Our target was an XRE family transcriptional regulator from Cyanophyceae, or possibly one domain of it, and our binder was an antibody Fv.

The target's sequence: MLTAEEFRFARAIDLERLTGIDASCFAAWSKTRQISERNLEAIATALSMTKGEVLRGFELRRQDTQLATQVSSRLKELTAS

The starting Fv: VH: EVQLQQSGPVLVKPGASVKISCKASGYSSIGNVIHWVRQSNGKSLEWIGRIYLFTDITSYKHNFKDKASLTVDKSSSTAYMELHSLTSEDSAVYYCARLDFDYWGQGTTLTVSS VL: QAVVTQESALTTSPGETVTLTCRSSTGAVTDGYYVNWVQEKPDHLFTGLIAGTNNRLPGVPARFSGSLIGDKAALTITGAQTEDEAIYFCALESRLLVVFGGGTKLTVL

Predicted structure:
Amino acid sequence: MLTAEEFRFARAIDLERLTGIDASCFAAWSKTRQISERNLEAIATALSMTKGEVLRGFELRRQDTQLATQVSSRLKELTAS
Amino acid sequence: EVQLQQSGPVLVKPGASVKISCKASGYSSIGNVIHWVRQSNGKSLEWIGRIYLFTDITSYKHNFKDKASLTVDKSSSTAYMELHSLTSEDSAVYYCARLDFDYWGQGTTLTVSS
Amino acid sequence: QAVVTQESALTTSPGETVTLTCRSSTGAVTDGYYVNWVQEKPDHLFTGLIAGTNNRLPGVPARFSGSLIGDKAALTITGAQTEDEAIYFCALESRLLVVFGGGTKLTVL
């Protein structure tokens, strides 16, 4: 069984291998795209997680993505001089 | 300890269709994914395709896209492969296997003979 | 489309270390593949040995190990046993496709 924390750090390609859902969908849901109830239920069932834990996992991934974007922008400022 | 049970051998004429079943036996789970593979007299293995039981997503090797149809009955946890427009070149032993190819069915011998 | 090539036959002796290889016609076998190794014993008895390049499946003896060596995937049997006489297939799994090698007949004399 996968926890929300394990889901947080799972590679999108590995999630694709376990669910059959294209890795790009996981990437999009980890940014801004809303996930349908149908897809949420399918993922939860395939990974033996609750829907709540899947949603928490996506929220954690979104926070990581936002942080990575902030860091990348900061580093570009350092190299632009 | 995990065993997959397949339907029995089939003898059919060219042009027929056949449906092969794959189900976990005993206390075992069929898992998330079933692969289908065939073995011909030359002992080579050909991957046909796979089906994800909970998402119903399928993938097929290109040359099997029109030959095979993979389905699942979620209520009985049974995977099925239907083979269409059979020719003698389709005579082989057909296997189901789980995601990591850890456990295989016993095989289903298909003989297509005129 | 990719062709996966294995040695057609190898002979070893009990206690020896033997390495079977698995090569793709399209280039190096990299981390982009999920590499599986399967053993076929008489009467079409198939069992999995290795998944994901180097992950030994439950119940598989420790003498079996998987790795990437150069541009190939490899199955190493350290201290071969007479019961290891079998046919060994590799399978290269990508996102949408799985391709089996032709199999290596291992003889243990």
């Amino acid at each position: 069984m996968l926890t929300a924390e394990e889901f947080r750090f799972a590679r999108a390609i590995d999630l694709e291998r376990l669910t059959g859902i294209d890795a790009s969908c996981f990437a999009a849901w980890s940014k801004t795209r809303q996930i349908s109830e149908r897809n949420l239920e399918a993922i939860a069932t395939a990974l033996s997680m609750t829907k709540g834990e899947v949603l928490r996992g996506f929220e954690l991934r979104r926070q990581d993505t936002q942080l990575a974007t902030q860091v990348s922008s900061r580093l570009k400022e350092l190299t632009a001089s | 300890e995990v065993q997959l049970q397949q339907s029995g051998p089939v003898l059919v004429k060219p042009g027929a269709s056949v449906k092969i079943s794959c189900k976990a036996s005993g206390y075992s789970s069929i898992g998330n994914v079933i692969h289908w593979v065939r073995q011909s007299n030359g002992k080579s293995l050909e991957w046909i395709g796979r089906i994800y039981l909970f998402t119903d997503i399928t993938s097929y090797k290109h040359n099997f896209k029109d030959k095979a149809s993979l389905t699942v009955d979620k209520s009985s946890s049974t995977a099925y492969m239907e083979l269409h427009s059979l020719t003698s070149e389709d005579s082989a032993v057909y296997y189901c296997a789980r995601l990591d190819f850890d456990y295989w069915g016993q095989g289903t011998t298909l003989t297509v003979s005129s | 489309q990719a062709v996966v090539t294995q040695e057609s036959a190898l002979t070893t002796s009990p206690g020896e270390t033997v390495t079977l290889t698995c090569r793709s016609s399209t280039g190096a076998v990299t981390d982009g593949y999920y590499v599986n190794w399967v053993q076929e014993k008489p009467d079409h008895l198939f069992t999995g040995l290795i998944a994901g390049t180097n992950n030994r499946l439950p119940g598989v003896p420790a003498r079996f190990s998987g790795s990437l060596i150069g541009d190939k995937a490899a199955l190493t049997i350290t201290g071969a046993q007479t019961e290891d006489e079998a046919i060994y297939f590799c399978a290269l799994e990508s996102r949408l496709l799985v391709v089996f090698g032709g199999g290596t007949k291992l003889t243990v004399l």

The site spanned target residues Arg11 to Asp22, where a helix runs into a loop, and a second, largely helical stretch from Ala42 to Ser48. Numbering is sequential along each chain, and residues without a VH or VL label are the target's. Every structure and binding effect I describe was computed, not measured. Each variant was built on, and compared with, the best design so far, which I'll call the template.

## Variant 1

Alanine in place of VH Asn32, aspartate in place of VH Leu99 and tyrosine in place of VL Arg95 probably impaired binding, the prediction said. The asparagine had hydrogen-bonded to the Ala46 backbone, the leucine had rested against Arg17, and the arginine had formed salt bridges with Glu16 and Asp22. No reliable pose emerged, and we kept the template.

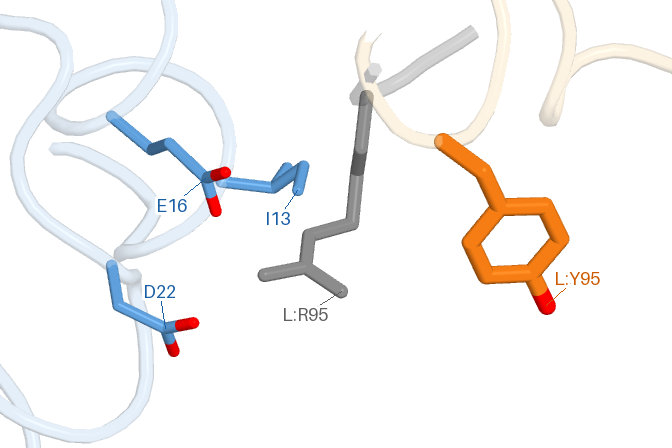
Tyrosine in place of VL Arg95, overlaid on the template's pose near Ile13, Glu16 and Asp22, with the old side chain gray, the new one orange and target residues blue. Each close-up shows one of several predicted models, with close polar atoms joined by dashes; the description keeps to bonds found in a majority of the models.

## Variant 2

What isoleucine in place of VH Thr55 did to predicted binding was weaken it. This CDR-H2 threonine had touched Ile21 and hydrogen-bonded to the Thr19 backbone. The variant could not be placed with confidence, perhaps because this pose relied on the hydroxyl.

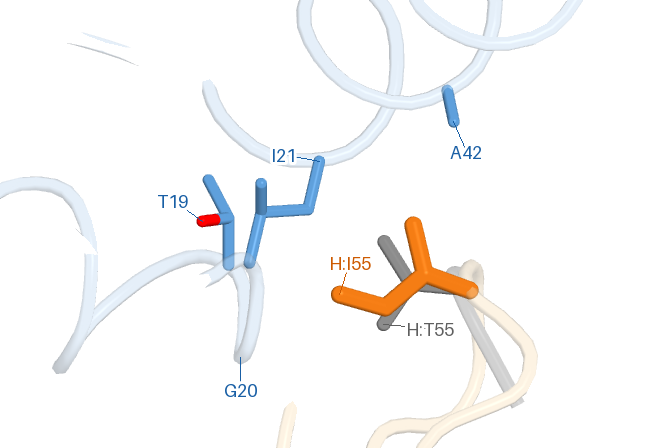
Isoleucine in place of VH Thr55, overlaid on the template's pose near Thr19, Gly20 and Ile21.

## Variant 3

With phenylalanine in place of VH Tyr52, valine in place of VH Thr55 and serine in place of VL Arg95, the expected effect was weaker binding. Out went the hydroxyls that had reached the Arg17 and Thr19 backbones, along with the charge facing Glu16 and Asp22. The pose became uncertain, and I couldn't single out a cause.

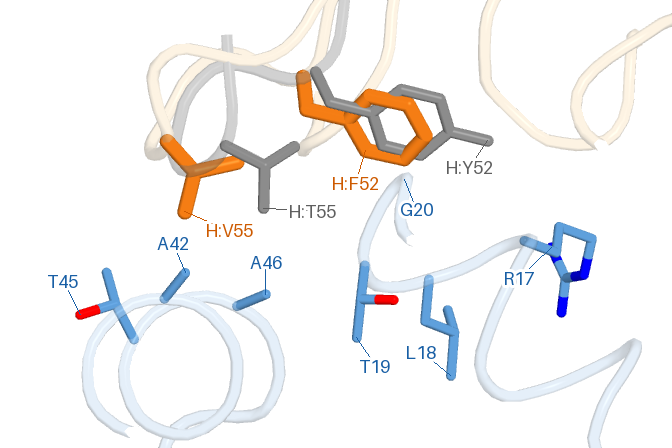
Phenylalanine in place of VH Tyr52 and valine in place of VH Thr55, with Arg17 through Gly20.

## Variant 4

When glutamate in place of VL Tyr34 was modeled, the complex was destabilized. This CDR-L1 tyrosine had both lain against Arg17 and hydrogen-bonded to it. An acid might seem a natural partner, but no trustworthy pose resulted. With VH Asp100 and VL Glu93 already pairing with that arginine, the ring was presumably worth more than another charge.

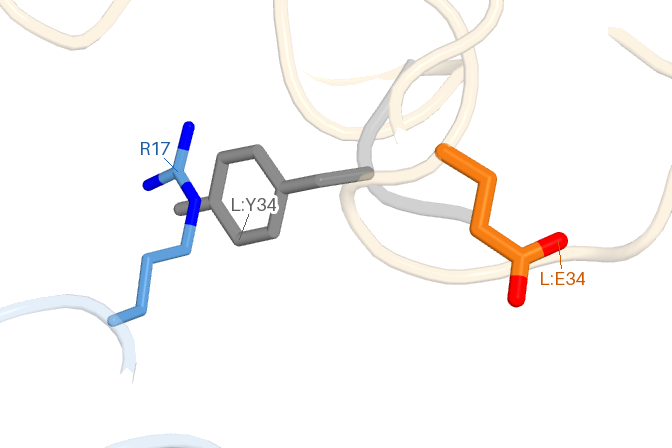
Glutamate in place of VL Tyr34, with Arg17.

## Variant 5

For tyrosine in place of VH Asn32, threonine in place of VH Phe54 and glutamate in place of VL Tyr34, the computed outlook was negative. The asparagine's bond to Ala46 and the phenylalanine's cover over Thr45 and Ala46 gave way to an unsettled pose. The glutamate, already harmful alone, may have been explanation enough.

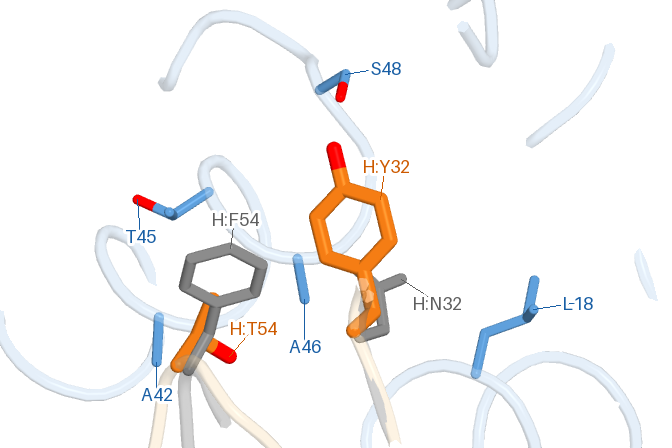
Tyrosine in place of VH Asn32 and threonine in place of VH Phe54, overlaid on the template's pose near Thr45 and Ala46.

## Variant 6

Leucine in place of VH Tyr52, glycine in place of VH Leu99 and aspartate in place of VL Asn36 were together predicted to impair binding. All the original residues had met Arg17, though the asparagine only grazed it. Thinning the packing around that arginine may be why no convincing pose appeared.

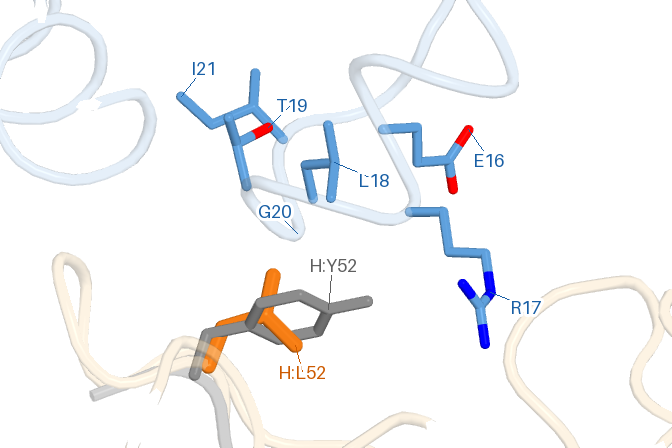
Leucine in place of VH Tyr52, overlaid on the template's pose near Arg17 through Gly20.

## Variant 7

What glutamate in place of VL Arg95 did, in the model, was weaken binding. This CDR-L3 arginine had leaned on Ile13 and paired with Glu16 and Asp22. The pose was left in doubt, and I suspected repulsion from those acids.

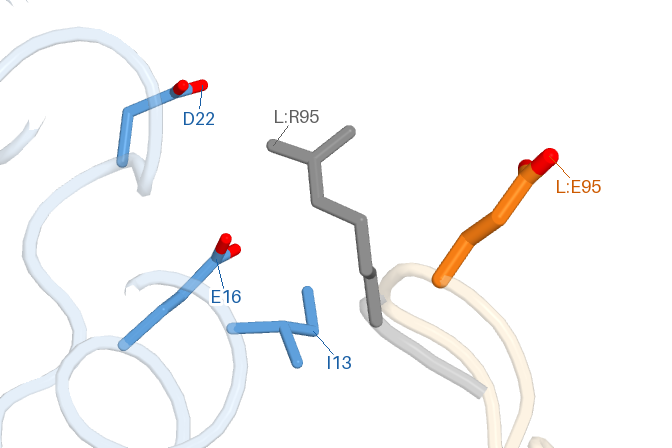
Glutamate in place of VL Arg95, overlaid on the template's pose near Ile13, Glu16 and Asp22.

## Variant 8

The predicted effect of lysine in place of VH Thr55 and tyrosine in place of VH Asp100 was that binding got weaker. The threonine's bond to Thr19 and the aspartate's salt bridge to Arg17 were both given up, and no dependable pose remained. Either loss could have contributed.

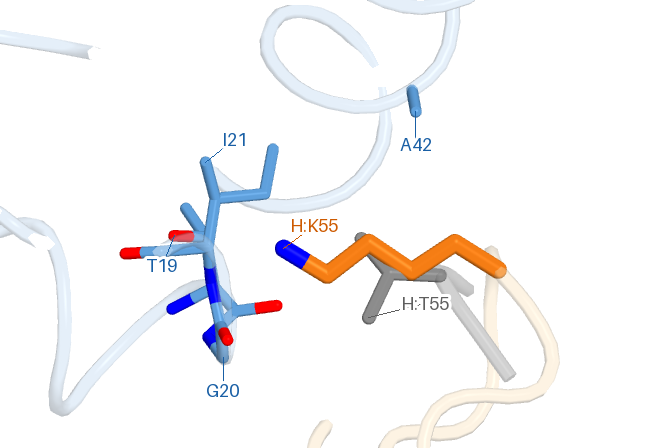
Lysine in place of VH Thr55, overlaid on the template's pose near Thr19, Gly20 and Ile21.

## Variant 9

When we modeled leucine in place of VH Tyr52 and glutamine in place of VH Thr55, the complex was destabilized. Both original residues had held the target's backbone, at Arg17 and Thr19. Leucine cannot make such a side-chain bond, and glutamine may have been too long; the variant's position stayed unresolved.

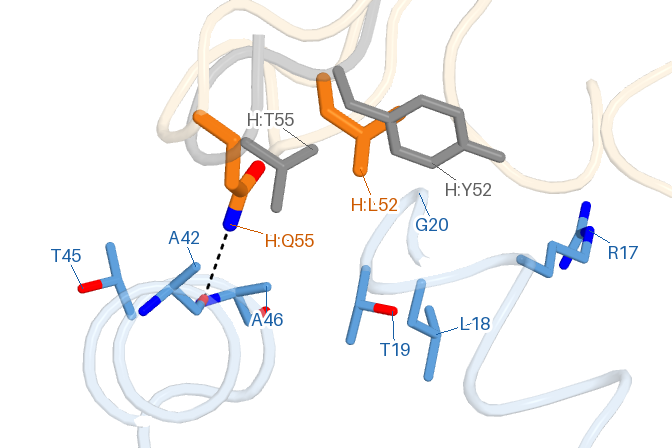
Leucine in place of VH Tyr52 and glutamine in place of VH Thr55, with Arg17 through Gly20.

## Variant 10

With aspartate in place of both VH Asn32 and VH Leu99, the predicted outlook was unfavorable. Aspartate cannot donate a hydrogen bond, as the asparagine may have done to Ala46, and it offers Arg17 less nonpolar surface than leucine. No firm pose was found.

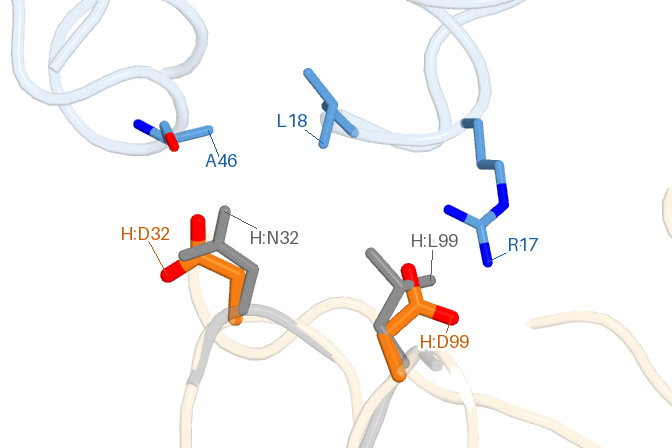
Aspartate in place of VH Asn32 and VH Leu99, overlaid on the template's pose near Arg17, Leu18 and Ala46.

## Variant 11

Arginine in place of VH Tyr52, lysine in place of VH Phe54 and valine in place of VH Ile57 probably impaired binding, by our prediction. These CDR-H2 residues had covered Arg17 through Ile21, plus Thr45 and Ala46. The new pose was unreliable, perhaps because positive charges suited that mostly uncharged surface poorly.

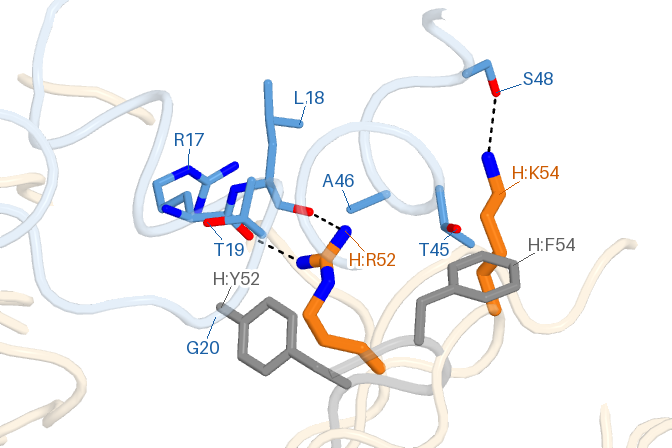
Arginine in place of VH Tyr52 and lysine in place of VH Phe54, with Arg17 through Gly20, Thr45 and Ala46.

## Variant 12

What tyrosine in place of VH Asp100 did to computed binding was weaken it. CDR-H3 traded its salt bridge to Arg17 for a bulky neutral ring and no longer docked convincingly. Both charge and size may have mattered, and the starting design remained our template.

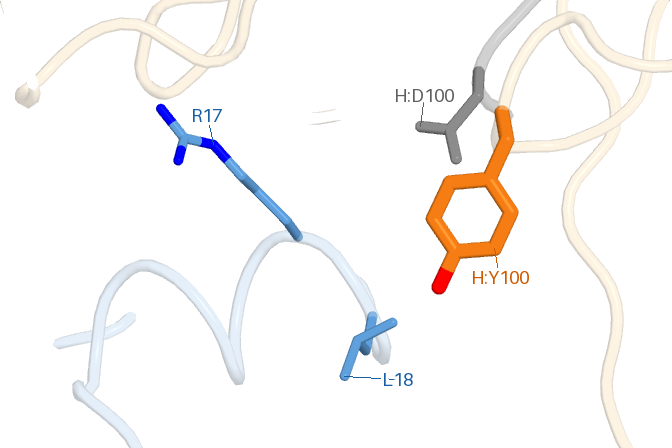
Tyrosine in place of VH Asp100, with Arg17 and Leu18.

## Variant 13

The expected effect of leucine in place of VH Phe54 was that binding got stronger. The ring had lain on Thr45 and Ala46, whereas the leucine only brushed Thr45, and the pose shifted. VH Thr55 left Thr19 and Ile21 for Thr45, and VH Asn32 released Ala46. New hydrogen bonds joined VH Tyr52 to the Gly20 backbone and the VL Asp31 backbone to Arg11. I inferred that the smaller side chain let the Fv settle differently. This became the template.

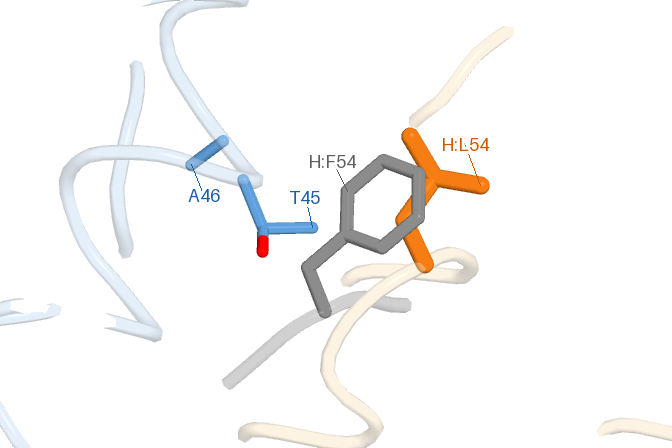
Leucine in place of VH Phe54, with Thr45 and Ala46.

## Variant 14

When asparagine in place of VH Val33, phenylalanine in place of VH Tyr52 and asparagine in place of VH Leu54 were modeled, the complex was destabilized. The valine and leucine had made little direct contact, but the tyrosine had bonded to the backbone of Glu16, Arg17 and Gly20. Losing that polar group may have helped unsettle the pose, though it wasn't tested alone.

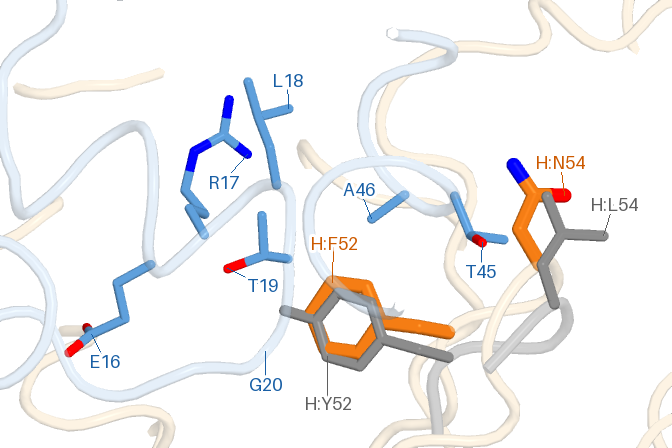
Phenylalanine in place of VH Tyr52 and asparagine in place of VH Leu54, with Glu16 through Gly20 and Thr45.

## Variant 15

For glycine in place of VH Leu99, asparagine in place of VH Asp100 and alanine in place of VL Leu96, the computed outlook was strongly negative. Arg17 lost both packing and a salt bridge, while CDR-L3 lost the side chain covering Glu16 and Gly20 through Asp22. No credible pose survived, plausibly because so much support went at once.

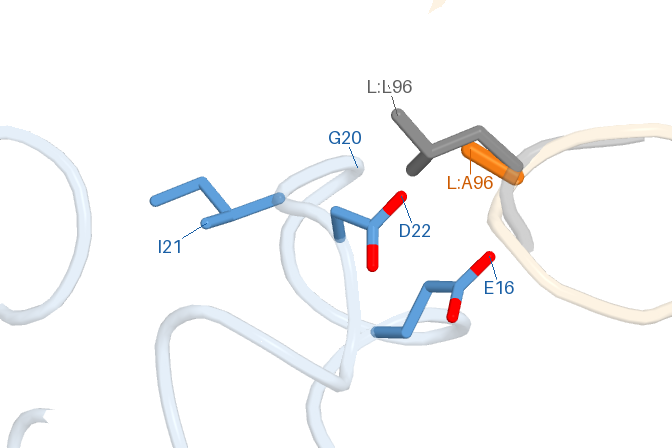
Alanine in place of VL Leu96, with Glu16, Gly20, Ile21 and Asp22.

## Variant 16

Serine in place of VH Asp100 was predicted to impair binding. The serine still reached Arg17, but through a hydrogen bond instead of a salt bridge. That suggested the charge itself was valuable, and we kept the aspartate.

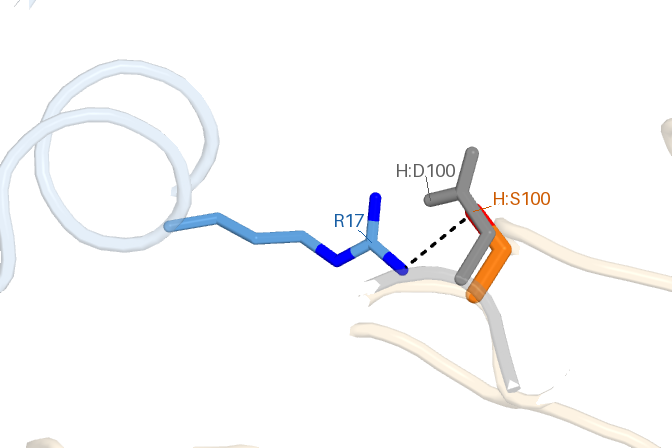
Serine in place of VH Asp100, with Arg17.

## Variant 17

What tyrosine in place of VL Asn55 and asparagine in place of VL Leu96 did to predicted binding was strengthen it greatly. The new asparagine kept the leucine's main-chain bond to Glu16, gave up packing on Ile21 and Asp22, and hydrogen-bonded to Asp22 and the Gly20 backbone. Elsewhere, VH Ile30 met Leu18 and Leu47, and VH Thr55 reached Ala42. VL position 55, in CDR-L2, made no lasting contact before or after, so contacts couldn't explain any part it played. Neither replacement was isolated, and both entered the template.

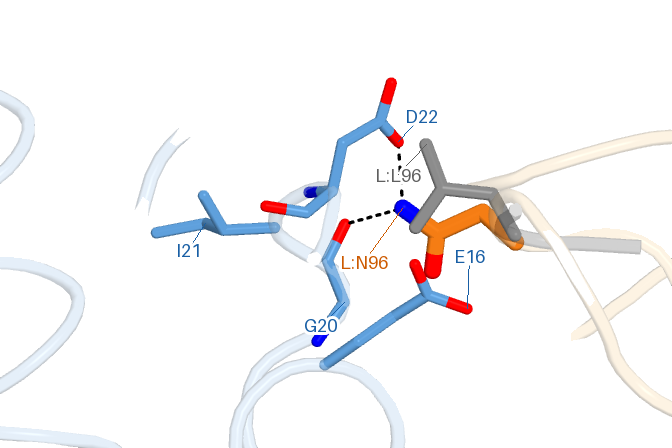
Asparagine in place of VL Leu96, with Glu16, Gly20, Ile21 and Asp22.

## Variant 18

With histidine in place of VH Tyr52, isoleucine in place of VH Thr55 and leucine in place of VL Asn96, the predicted effect was stronger binding. Histidine gave up the tyrosine's backbone bonds and nestled against Thr19 and Ala46, while VH Arg50 took up a bond to the Arg17 backbone.

Isoleucine, unfavorable in variant 2, now faced Ala42 and Thr45, where the threonine had only been packing, so the hydroxyl was probably dispensable. The restored leucine lay against Glu16 and Gly20 without the asparagine's hydrogen bonds, and the VL Arg95 backbone let go of Glu16. Given those losses, contacts only partly explained the gain. All three replacements were kept.

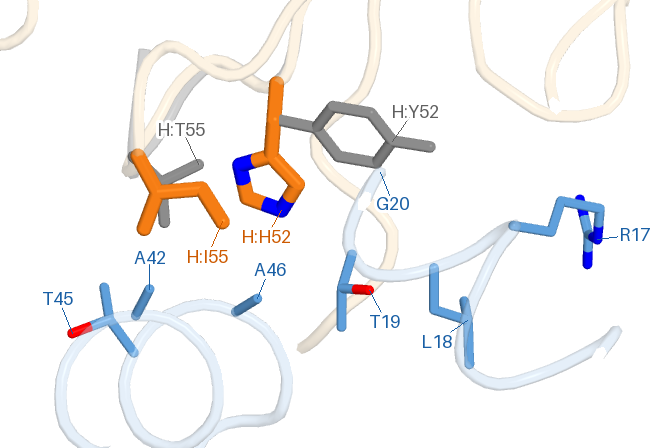
Histidine in place of VH Tyr52 and isoleucine in place of VH Thr55, with Arg17 through Gly20, Ala42, Thr45 and Ala46.

## What the target wanted

Variant 18 was best overall, with a confidently modeled interface and far better predicted binding than the start. It carried the replacements VH His52, VH Leu54, VH Ile55 and VL Tyr55.

Its sequence: VH: EVQLQQSGPVLVKPGASVKISCKASGYSSIGNVIHWVRQSNGKSLEWIGRIHLLIDITSYKHNFKDKASLTVDKSSSTAYMELHSLTSEDSAVYYCARLDFDYWGQGTTLTVSS VL: QAVVTQESALTTSPGETVTLTCRSSTGAVTDGYYVNWVQEKPDHLFTGLIAGTNYRLPGVPARFSGSLIGDKAALTITGAQTEDEAIYFCALESRLLVVFGGGTKLTVL

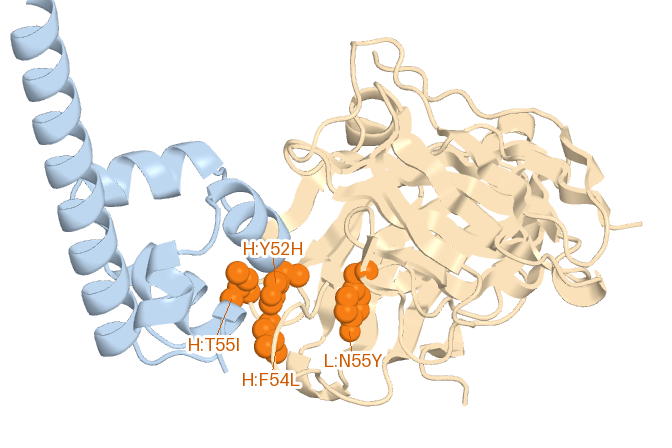
The final complex, with the target pale blue, the binder pale orange and side chains that differ from the start as orange spheres.

Above all, the predictions favored enclosing Arg17: a negative charge at VH 100, a hydrogen-bonding ring at VL 34, packing from VH Leu99 and VL Glu93, and VH Arg50 holding its backbone.

Around that center they favored mostly nonpolar side chains: VH Ile30 on Leu18 and Leu47, VH Ile57 on Gly20 and Ile21, and, once the pose had shifted, VH Ile55 on Ala42 and Thr45. The better designs had a ring with a polar group at VH 52, leucine rather than phenylalanine at VH 54, and either leucine or asparagine at VL 96. Only the VH 54 gain was isolated, and VL Tyr55's role stayed unexplained.

The predictions argued against removing the charge at VH 100, trading the VL 34 ring for an acid, and, at least in the starting pose, putting an acid at VL 95 opposite Glu16 and Asp22.